# Side-chain changes in a minibinder against an ABM domain-containing protein

## The starting design

The starting design is a helical minibinder of 82 residues, modelled against an ABM domain-containing protein from Opisthokonta.

Target sequence: MMRRCCGEMDSSSRASDDSIHSQQRFNKIHQRILPRQQFNSYLGNLFIMVYTIVVHLYAKDDQECIDKLSAKLIEASRVYSKDQETISWFVMQDIKDPRAFTIVERYEQESSQKYHLENPYWKTFDPYVIPLLEKPMDLRRLEELDTSKDVVVPE

Starting binder sequence: NKGKTEKQKEEDAALKEFMRRAIQSYKRMLQRLRRRGEVSPARERAILEKLARLERMAENADIGEFQEIMDLMYEIWLLLQA

A model of the two together, with the target as the first chain:
Amino acid sequence: MMRRCCGEMDSSSRASDDSIHSQQRFNKIHQRILPRQQFNSYLGNLFIMVYTIVVHLYAKDDQECIDKLSAKLIEASRVYSKDQETISWFVMQDIKDPRAFTIVERYEQESSQKYHLENPYWKTFDPYVIPLLEKPMDLRRLEELDTSKDVVVPE
Amino acid sequence: NKGKTEKQKEEDAALKEFMRRAIQSYKRMLQRLRRRGEVSPARERAILEKLARLERMAENADIGEFQEIMDLMYEIWLLLQA
Repeated sequence: MMRRCCGEMDSSSRASDDSIHSQQRFNKIHQRILPRQQFNSYLGNLFIMVYTIVVHLYAKDDQECIDKLSAKLIEASRVYSKDQETISWFVMQDIKDPRAFTIVERYEQESSQKYHLENPYWKTFDPYVIPLLEKPMDLRRLEELDTSKDVVVPE
Repeated sequence: NKGKTEKQKEEDAALKEFMRRAIQSYKRMLQRLRRRGEVSPARERAILEKLARLERMAENADIGEFQEIMDLMYEIWLLLQA
């Protein structure tokens, strides 16, 4: 992420600390960072593509395993969806094969996955889920294609 | 676009792509807020109205409107962060 697409926005609009309130400067610093700086950073990252992980899970042929996996995935979705820089953490079950489940994890960028990996919830998720599966999880890592581009599809 | 140089046409196209990316990003951020219950109906309406304006400006992106576009993008971003 070496280049920014637009230059940085200008400094704050204040020419001086009108501030007759200079002793309050300490509190101002602790309460917030100027939103303009955060917006400039956002703009600099705008061309970074969403990083997606798709996981397929296959439950053992046992209704209790299927039900437990379903319930645990629903809980996990609620927990992980709240992680910083996580766009979504969707869970779904195949409409014809109730043993087949899929997770679609979308992150703002590849490095954003660190917040998911730092969430200690995995310590309860992995040990609970792995015994329910007939085979190891099938995991694919993908970068979302930029659908905002005008393209010509080859003949 | 009559009277524009090739450089101006290239700048307009780059601006259009930039705006499309911002619009996609803003829609994802709004969807996340809705799913988490973190946006009021009034704030969501304000975001959607400004997004619709940004989309209309992107249809005929014009580098001469750059500052207006940047100001609008900032307003939307602030609403999404609130």

All structures and binding effects here are computed rather than measured, so they may be mistaken.

The binder meets the target with helices 1 and 3. Early in helix 1, its E17, F18, R21 and A22 gather around target L46 and F47, while R20 and R21 form salt bridges with target D150 and D146, respectively. Binder S25, Y26 and M29 surround target Y42, and farther along, R32 and R35 hydrogen-bond to the target backbone at D83, T86 and I87. On helix 3, M70, Y74 and W77 rest against the target helix carrying F39.

Each mutant is compared with the baseline, the best design up to that point.

## Y26->F

With Y26->F, computed binding is about the same. Phenylalanine lies against target Y42 as tyrosine does, suggesting that the binder's hydroxyl adds little. Binder R32 loses its bond to target T86 and M70 leaves target F39, at no evident net cost. The baseline keeps Y26.

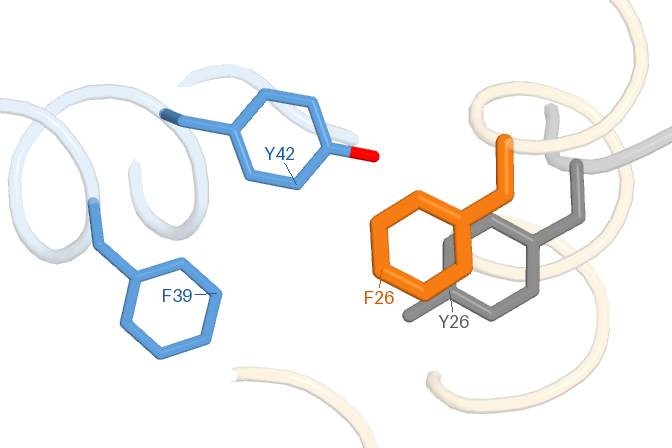
Y26->F beside target F39 and Y42, with the old side chain gray, the new one orange and target residues blue. In every panel, a dashed line is a polar contact in that particular model; some don't hold up in repeat predictions, and the text doesn't count them.

## W77->R

W77->R is expected to reduce affinity greatly. Tryptophan spreads its broad ring over target P35, Q38, F39 and Y42, whereas the arginine mutant cannot be placed reliably. A flexible, charged chain is probably a poor cover for this largely nonpolar patch. W77 stays.

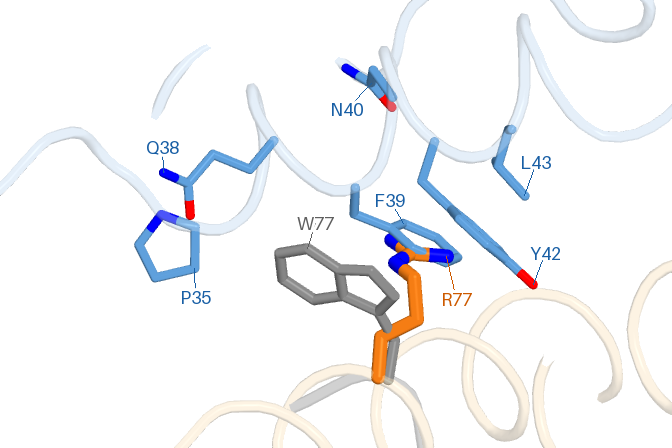
W77->R laid onto the baseline pose, near target P35, Q38, F39 and Y42.

## R20->N + A22->Y + Y26->R

The mutant R20->N + A22->Y + Y26->R is far inferior by the score and is discarded. In the baseline, R20 pairs with target D150, A22 touches target L46 and Y26 meets target Y42. The mutant's position is uncertain, so a missing salt bridge, crowding and a charge among aromatic rings are only possible causes.

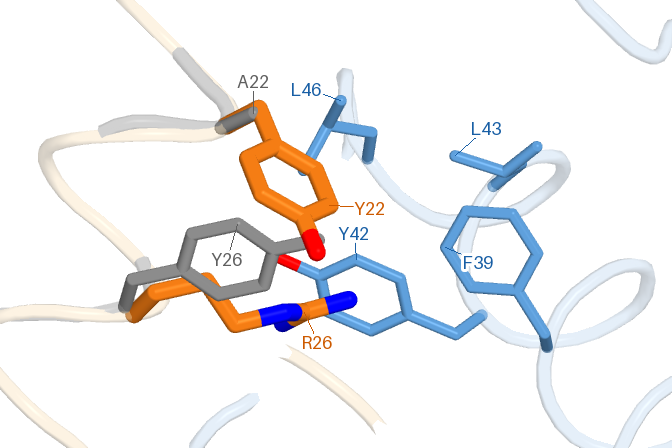
A22->Y and Y26->R superimposed on the baseline pose, with target F39, Y42, L43 and L46.

## F18->E

Computed binding goes up with F18->E. Phenylalanine contacts target C6, L43, L46 and F47, while glutamate only grazes L43, L46 and F47. Trading nonpolar contact for a charge usually costs something, so the benefit may lie elsewhere: binder R21 now reaches target M49 and S148, and binder R36 bonds to the backbone of target K82, although M70 leaves target F39. Perhaps removing the ring lets the helix settle differently. E18 enters the baseline.

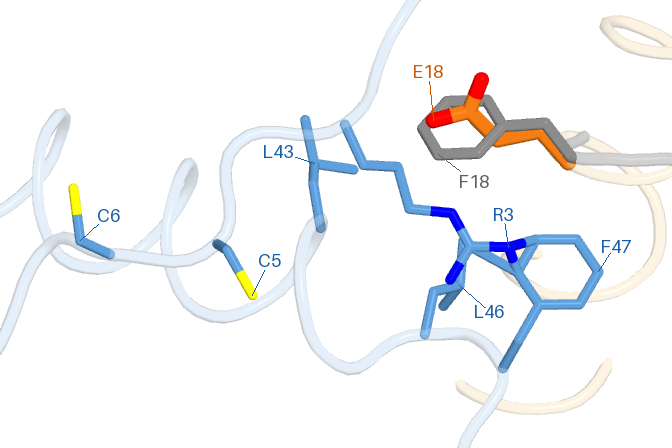
F18->E with target C6, L43, L46 and F47.

## R21->F + S25->Y + R28->F

Together, R21->F + S25->Y + R28->F send computed binding sharply down. Baseline R21 bonds to the backbone of target L46 and I48, S25 bonds to target Y42, and R28 leans on target I87. The mutant has no dependable pose and is dropped. Its rings may sacrifice hydrogen bonds or crowd the interface, but their effects cannot be separated.

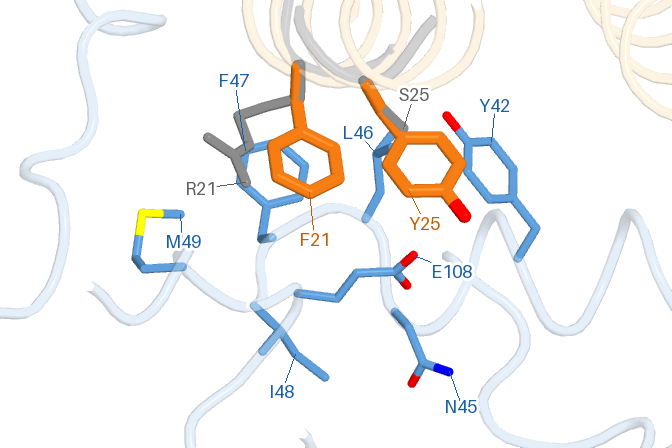
R21->F and S25->Y laid onto the baseline pose, near target Y42, L46, F47 and I48.

## V39->I

V39->I is about level by the score. This binder loop position makes no lasting contact with the target as either residue, so the extra carbon presumably has nothing to engage. V39 remains.

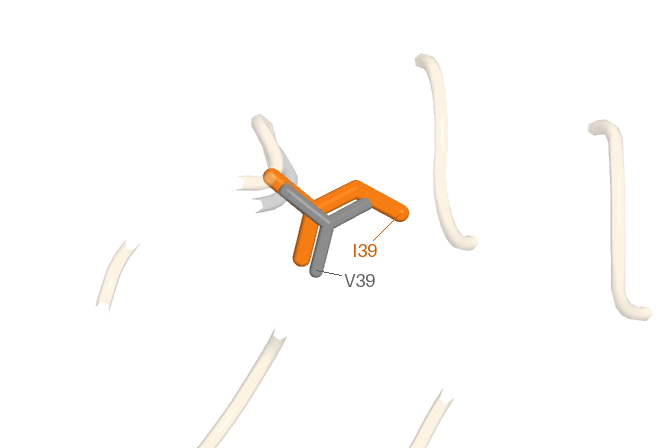
V39->I, with no target residue near enough to draw.

## Q24->Y

Q24->Y is expected to reduce affinity. Glutamine's hydrogen bond to target T147 gives way to tyrosine's bonds with target R106 and E144. Binder R21 gains a salt bridge to target D146, but binder E17 also comes near that acid, and binder R36 loses its bond to target K82. These costs may outweigh the gains, though the contacts do not settle it. The baseline is unchanged.

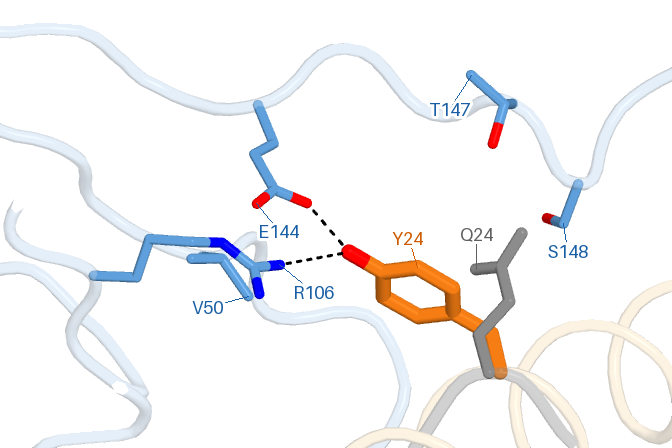
Q24->Y among target R106, E144 and T147.

## R32->L + R36->F + Y74->L

By the score, R32->L + R36->F + Y74->L is far inferior, and it is set aside. The original arginines bond to the target backbone at K82, D83 and T86, while Y74 lies against target R36 and F39. No trustworthy arrangement emerges for the mutant. Nonpolar side chains cannot donate those hydrogen bonds, which may explain the drop, as may the missing ring at 74.

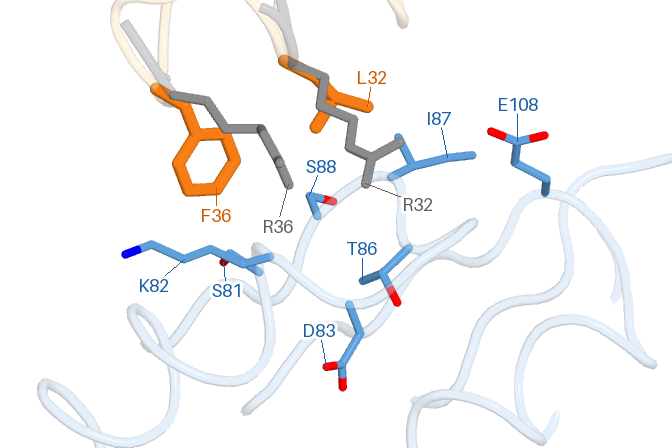
R32->L and R36->F overlaid on the baseline pose, beside target K82, D83 and T86.

## E17->Y

E17->Y is expected to enhance affinity. Glutamate touches target F47 and K149. Tyrosine keeps these contacts, extends over target D146 and S148, and hydrogen-bonds to D146, which also gains a salt bridge with binder R21. A neutral ring bearing a hydrogen-bond donor plausibly suits this loop better than an acid that can repel D146. Y17 is carried forward.

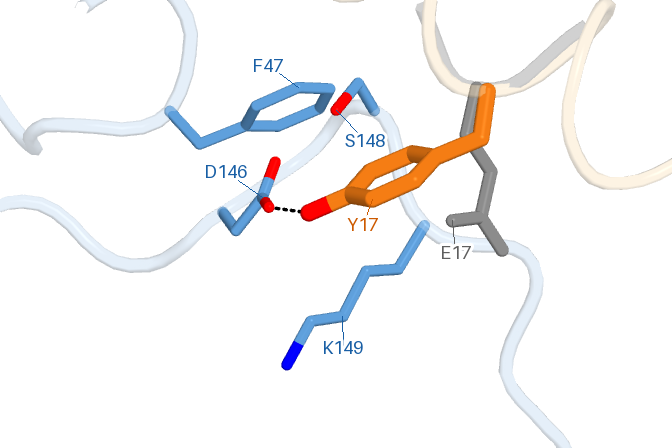
E17->Y against target F47, D146, S148 and K149.

## Y26->M

Y26->M leaves computed binding essentially unchanged. Methionine takes over the contact with target Y42, and binder M73 picks up target F39. Position 26 apparently does not require an aromatic ring. The baseline stays as it is.

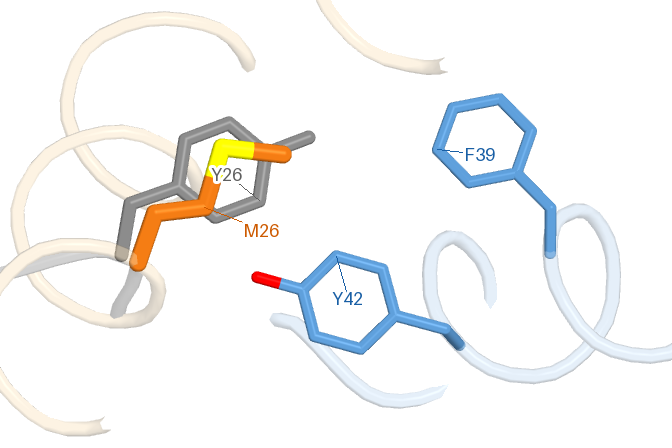
Y26->M next to target F39 and Y42.

## E6->K + E18->L + Y26->V

The combination E6->K + E18->L + Y26->V is superior by the score and becomes the baseline. Position 6 has no stable target contact before or after. Leucine at 18 touches target F47, as glutamate does, and valine at 26 only brushes target Y42. Binder M73 gains target F39, while A22 eases off target L46. Leucine may be a better nonpolar partner for F47 without restoring phenylalanine's bulk, but no single change can take the credit.

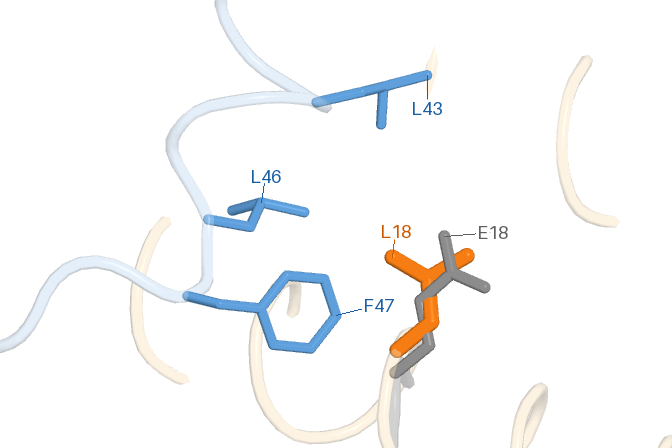
E18->L facing target L43, L46 and F47.

## A22->Y + R32->I + R35->L

Computed binding goes down steeply with A22->Y + R32->I + R35->L. Where alanine hardly reaches the target, tyrosine presses on its F39, Y42 and L43, and the binder shifts. The arginines' bonds to the target backbone vanish: I32 has no steady partner, and L35 lies by target V151, V152 and P154. Binder Y17 also loses target D146. Added bulk and lost anchors could both drive the displacement. None of these changes is kept.

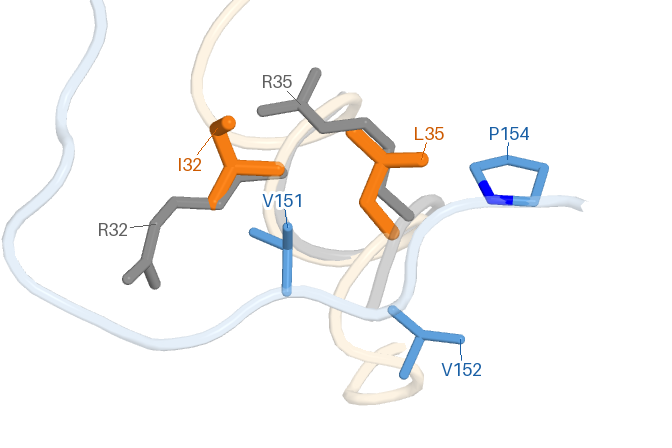
R32->I and R35->L, with the old binder laid onto the new pose, near target V151, V152 and P154.

## A61->P

A61->P is expected to have little effect on affinity. Proline restricts the backbone, which this binder loop seems to tolerate, and neither residue holds a contact with the target. A61 is retained.

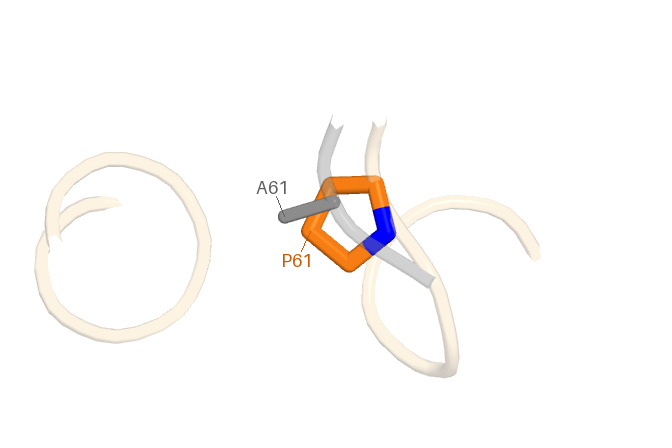
A61->P, with no target residue within drawing distance.

## S25->I

S25->I is inferior by the score. Serine both touches and hydrogen-bonds to target Y42. Isoleucine contacts target Y42 and L46 but has no hydroxyl. Although binder A22 gains a backbone bond to Y42 and contact with L46, the small polar side chain appears to fit this spot better. S25 stays.

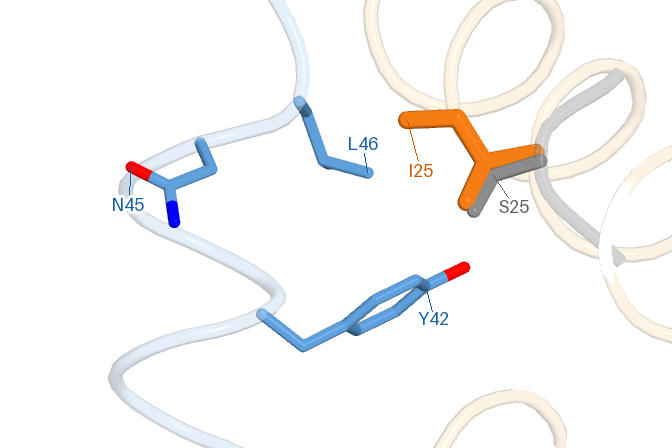
S25->I beside target Y42, N45 and L46.

## R20->K + Q24->R + R35->E

R20->K + Q24->R + R35->E is expected to reduce affinity and is not adopted. Lysine preserves the salt bridge to target D150 but loses the bond to the backbone of target S148. Arginine at 24 still bonds to target T147. Glutamate at 35 gives up target I87 and F90, and nearby binder R32 loses target D83. The missing backbone bonds are a plausible cause, though no change is isolated.

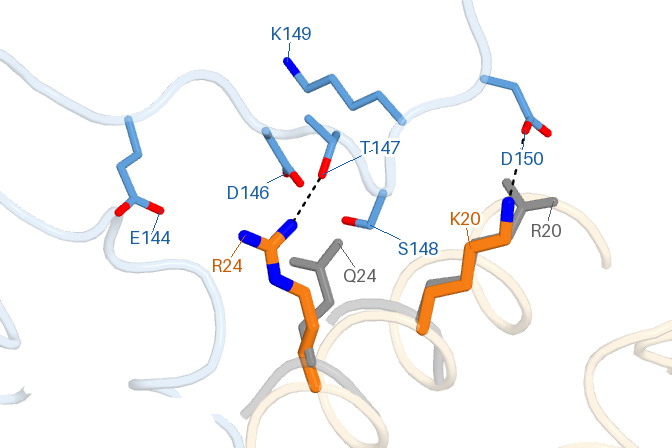
R20->K and Q24->R along target T147, S148 and D150.

## Q24->Y + V26->M + R28->T

With Q24->Y + V26->M + R28->T, computed binding goes up, giving a new baseline. Y24 again trades target T147 for hydrogen bonds to R106 and E144, and methionine meets target Y42 more fully than valine. Threonine at 28 gives up most of arginine's contact with target V50 and I87, but removes a positive charge near target R106.

Q24->Y alone is unfavorable on an earlier baseline, so context seems to matter. A shorter, neutral residue at 28 may help tyrosine sit beside R106, but M26 or the intervening changes could also contribute.

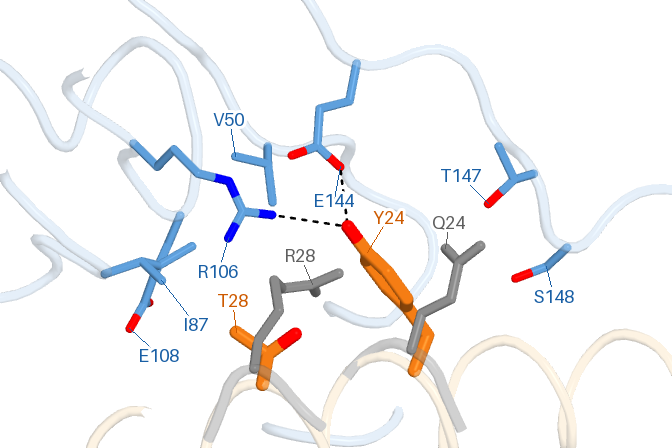
Q24->Y and R28->T with target V50, I87, R106 and E144.

## E11->D

Computed binding holds steady with E11->D. The change shortens a helix 1 side chain while preserving its charge, and neither version engages the target consistently. The baseline keeps E11.

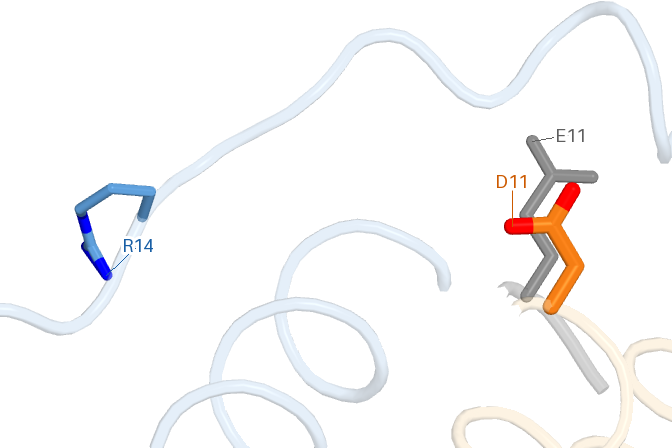
E11->D with target R14.

## M26->I

M26->I is roughly equal by the score. Branched isoleucine only skims target Y42, where methionine rests against it. Meanwhile binder D71 forms a salt bridge with target R36 and binder Y74 reaches target P35, possibly compensating. M26 remains.

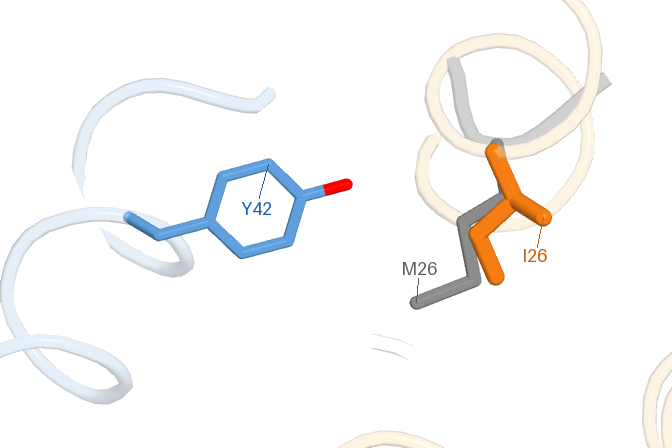
M26->I next to target Y42.

## The resulting design

The best design overall is the baseline established by Q24->Y + V26->M + R28->T. Relative to the start, it carries E6->K + E17->Y + F18->L + Q24->Y + Y26->M + R28->T. It is far superior to the start by the score, and its interface is predicted with confidence.

Final binder sequence: NKGKTKKQKEEDAALKYLMRRAIYSMKTMLQRLRRRGEVSPARERAILEKLARLERMAENADIGEFQEIMDLMYEIWLLLQA

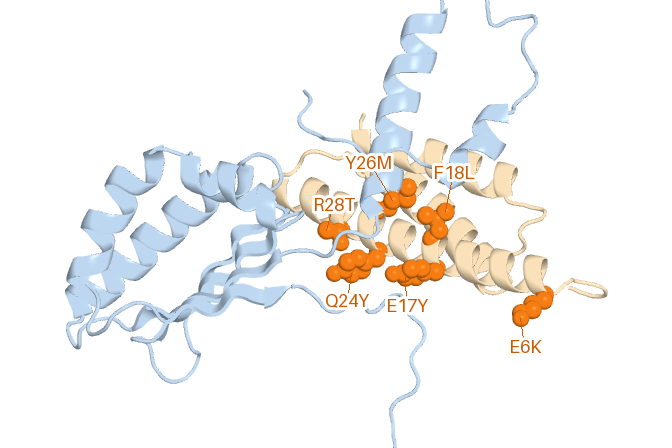
The whole final complex, with the target pale blue, the binder pale orange and side chains that differ from the start as orange spheres.

## What this target wants from a binder

Around target F39 and Y42, the predictions favor aromatic and nonpolar cover from binder W77, Y74, M73 and M29, with a small hydrogen-bonding serine at 25. Single changes argue strongly against arginine at 77, and also against isoleucine at 25. Position 26 is permissive, accepting tyrosine, phenylalanine, methionine or isoleucine.

Near target F47 and the loop from D146 to D150, they favor tyrosine over glutamate at binder position 17, a side chain smaller than phenylalanine at 18, and arginines at 20 and 21 that combine salt bridges with backbone hydrogen bonds. Tyrosine at 24 reaches target R106 and E144, but is favored only in the design that also has M26 and T28.

Along target S81 to I87, the predictions favor keeping binder R32, R35 and R36 as donors to the backbone. Every mutant replacing an arginine at 20, 21, 32, 35 or 36 fares worse, as does every one with tyrosine at 22, although all involve several changes. The cautious course is to keep position 22 small and avoid trading these arginines for nonpolar or acidic residues.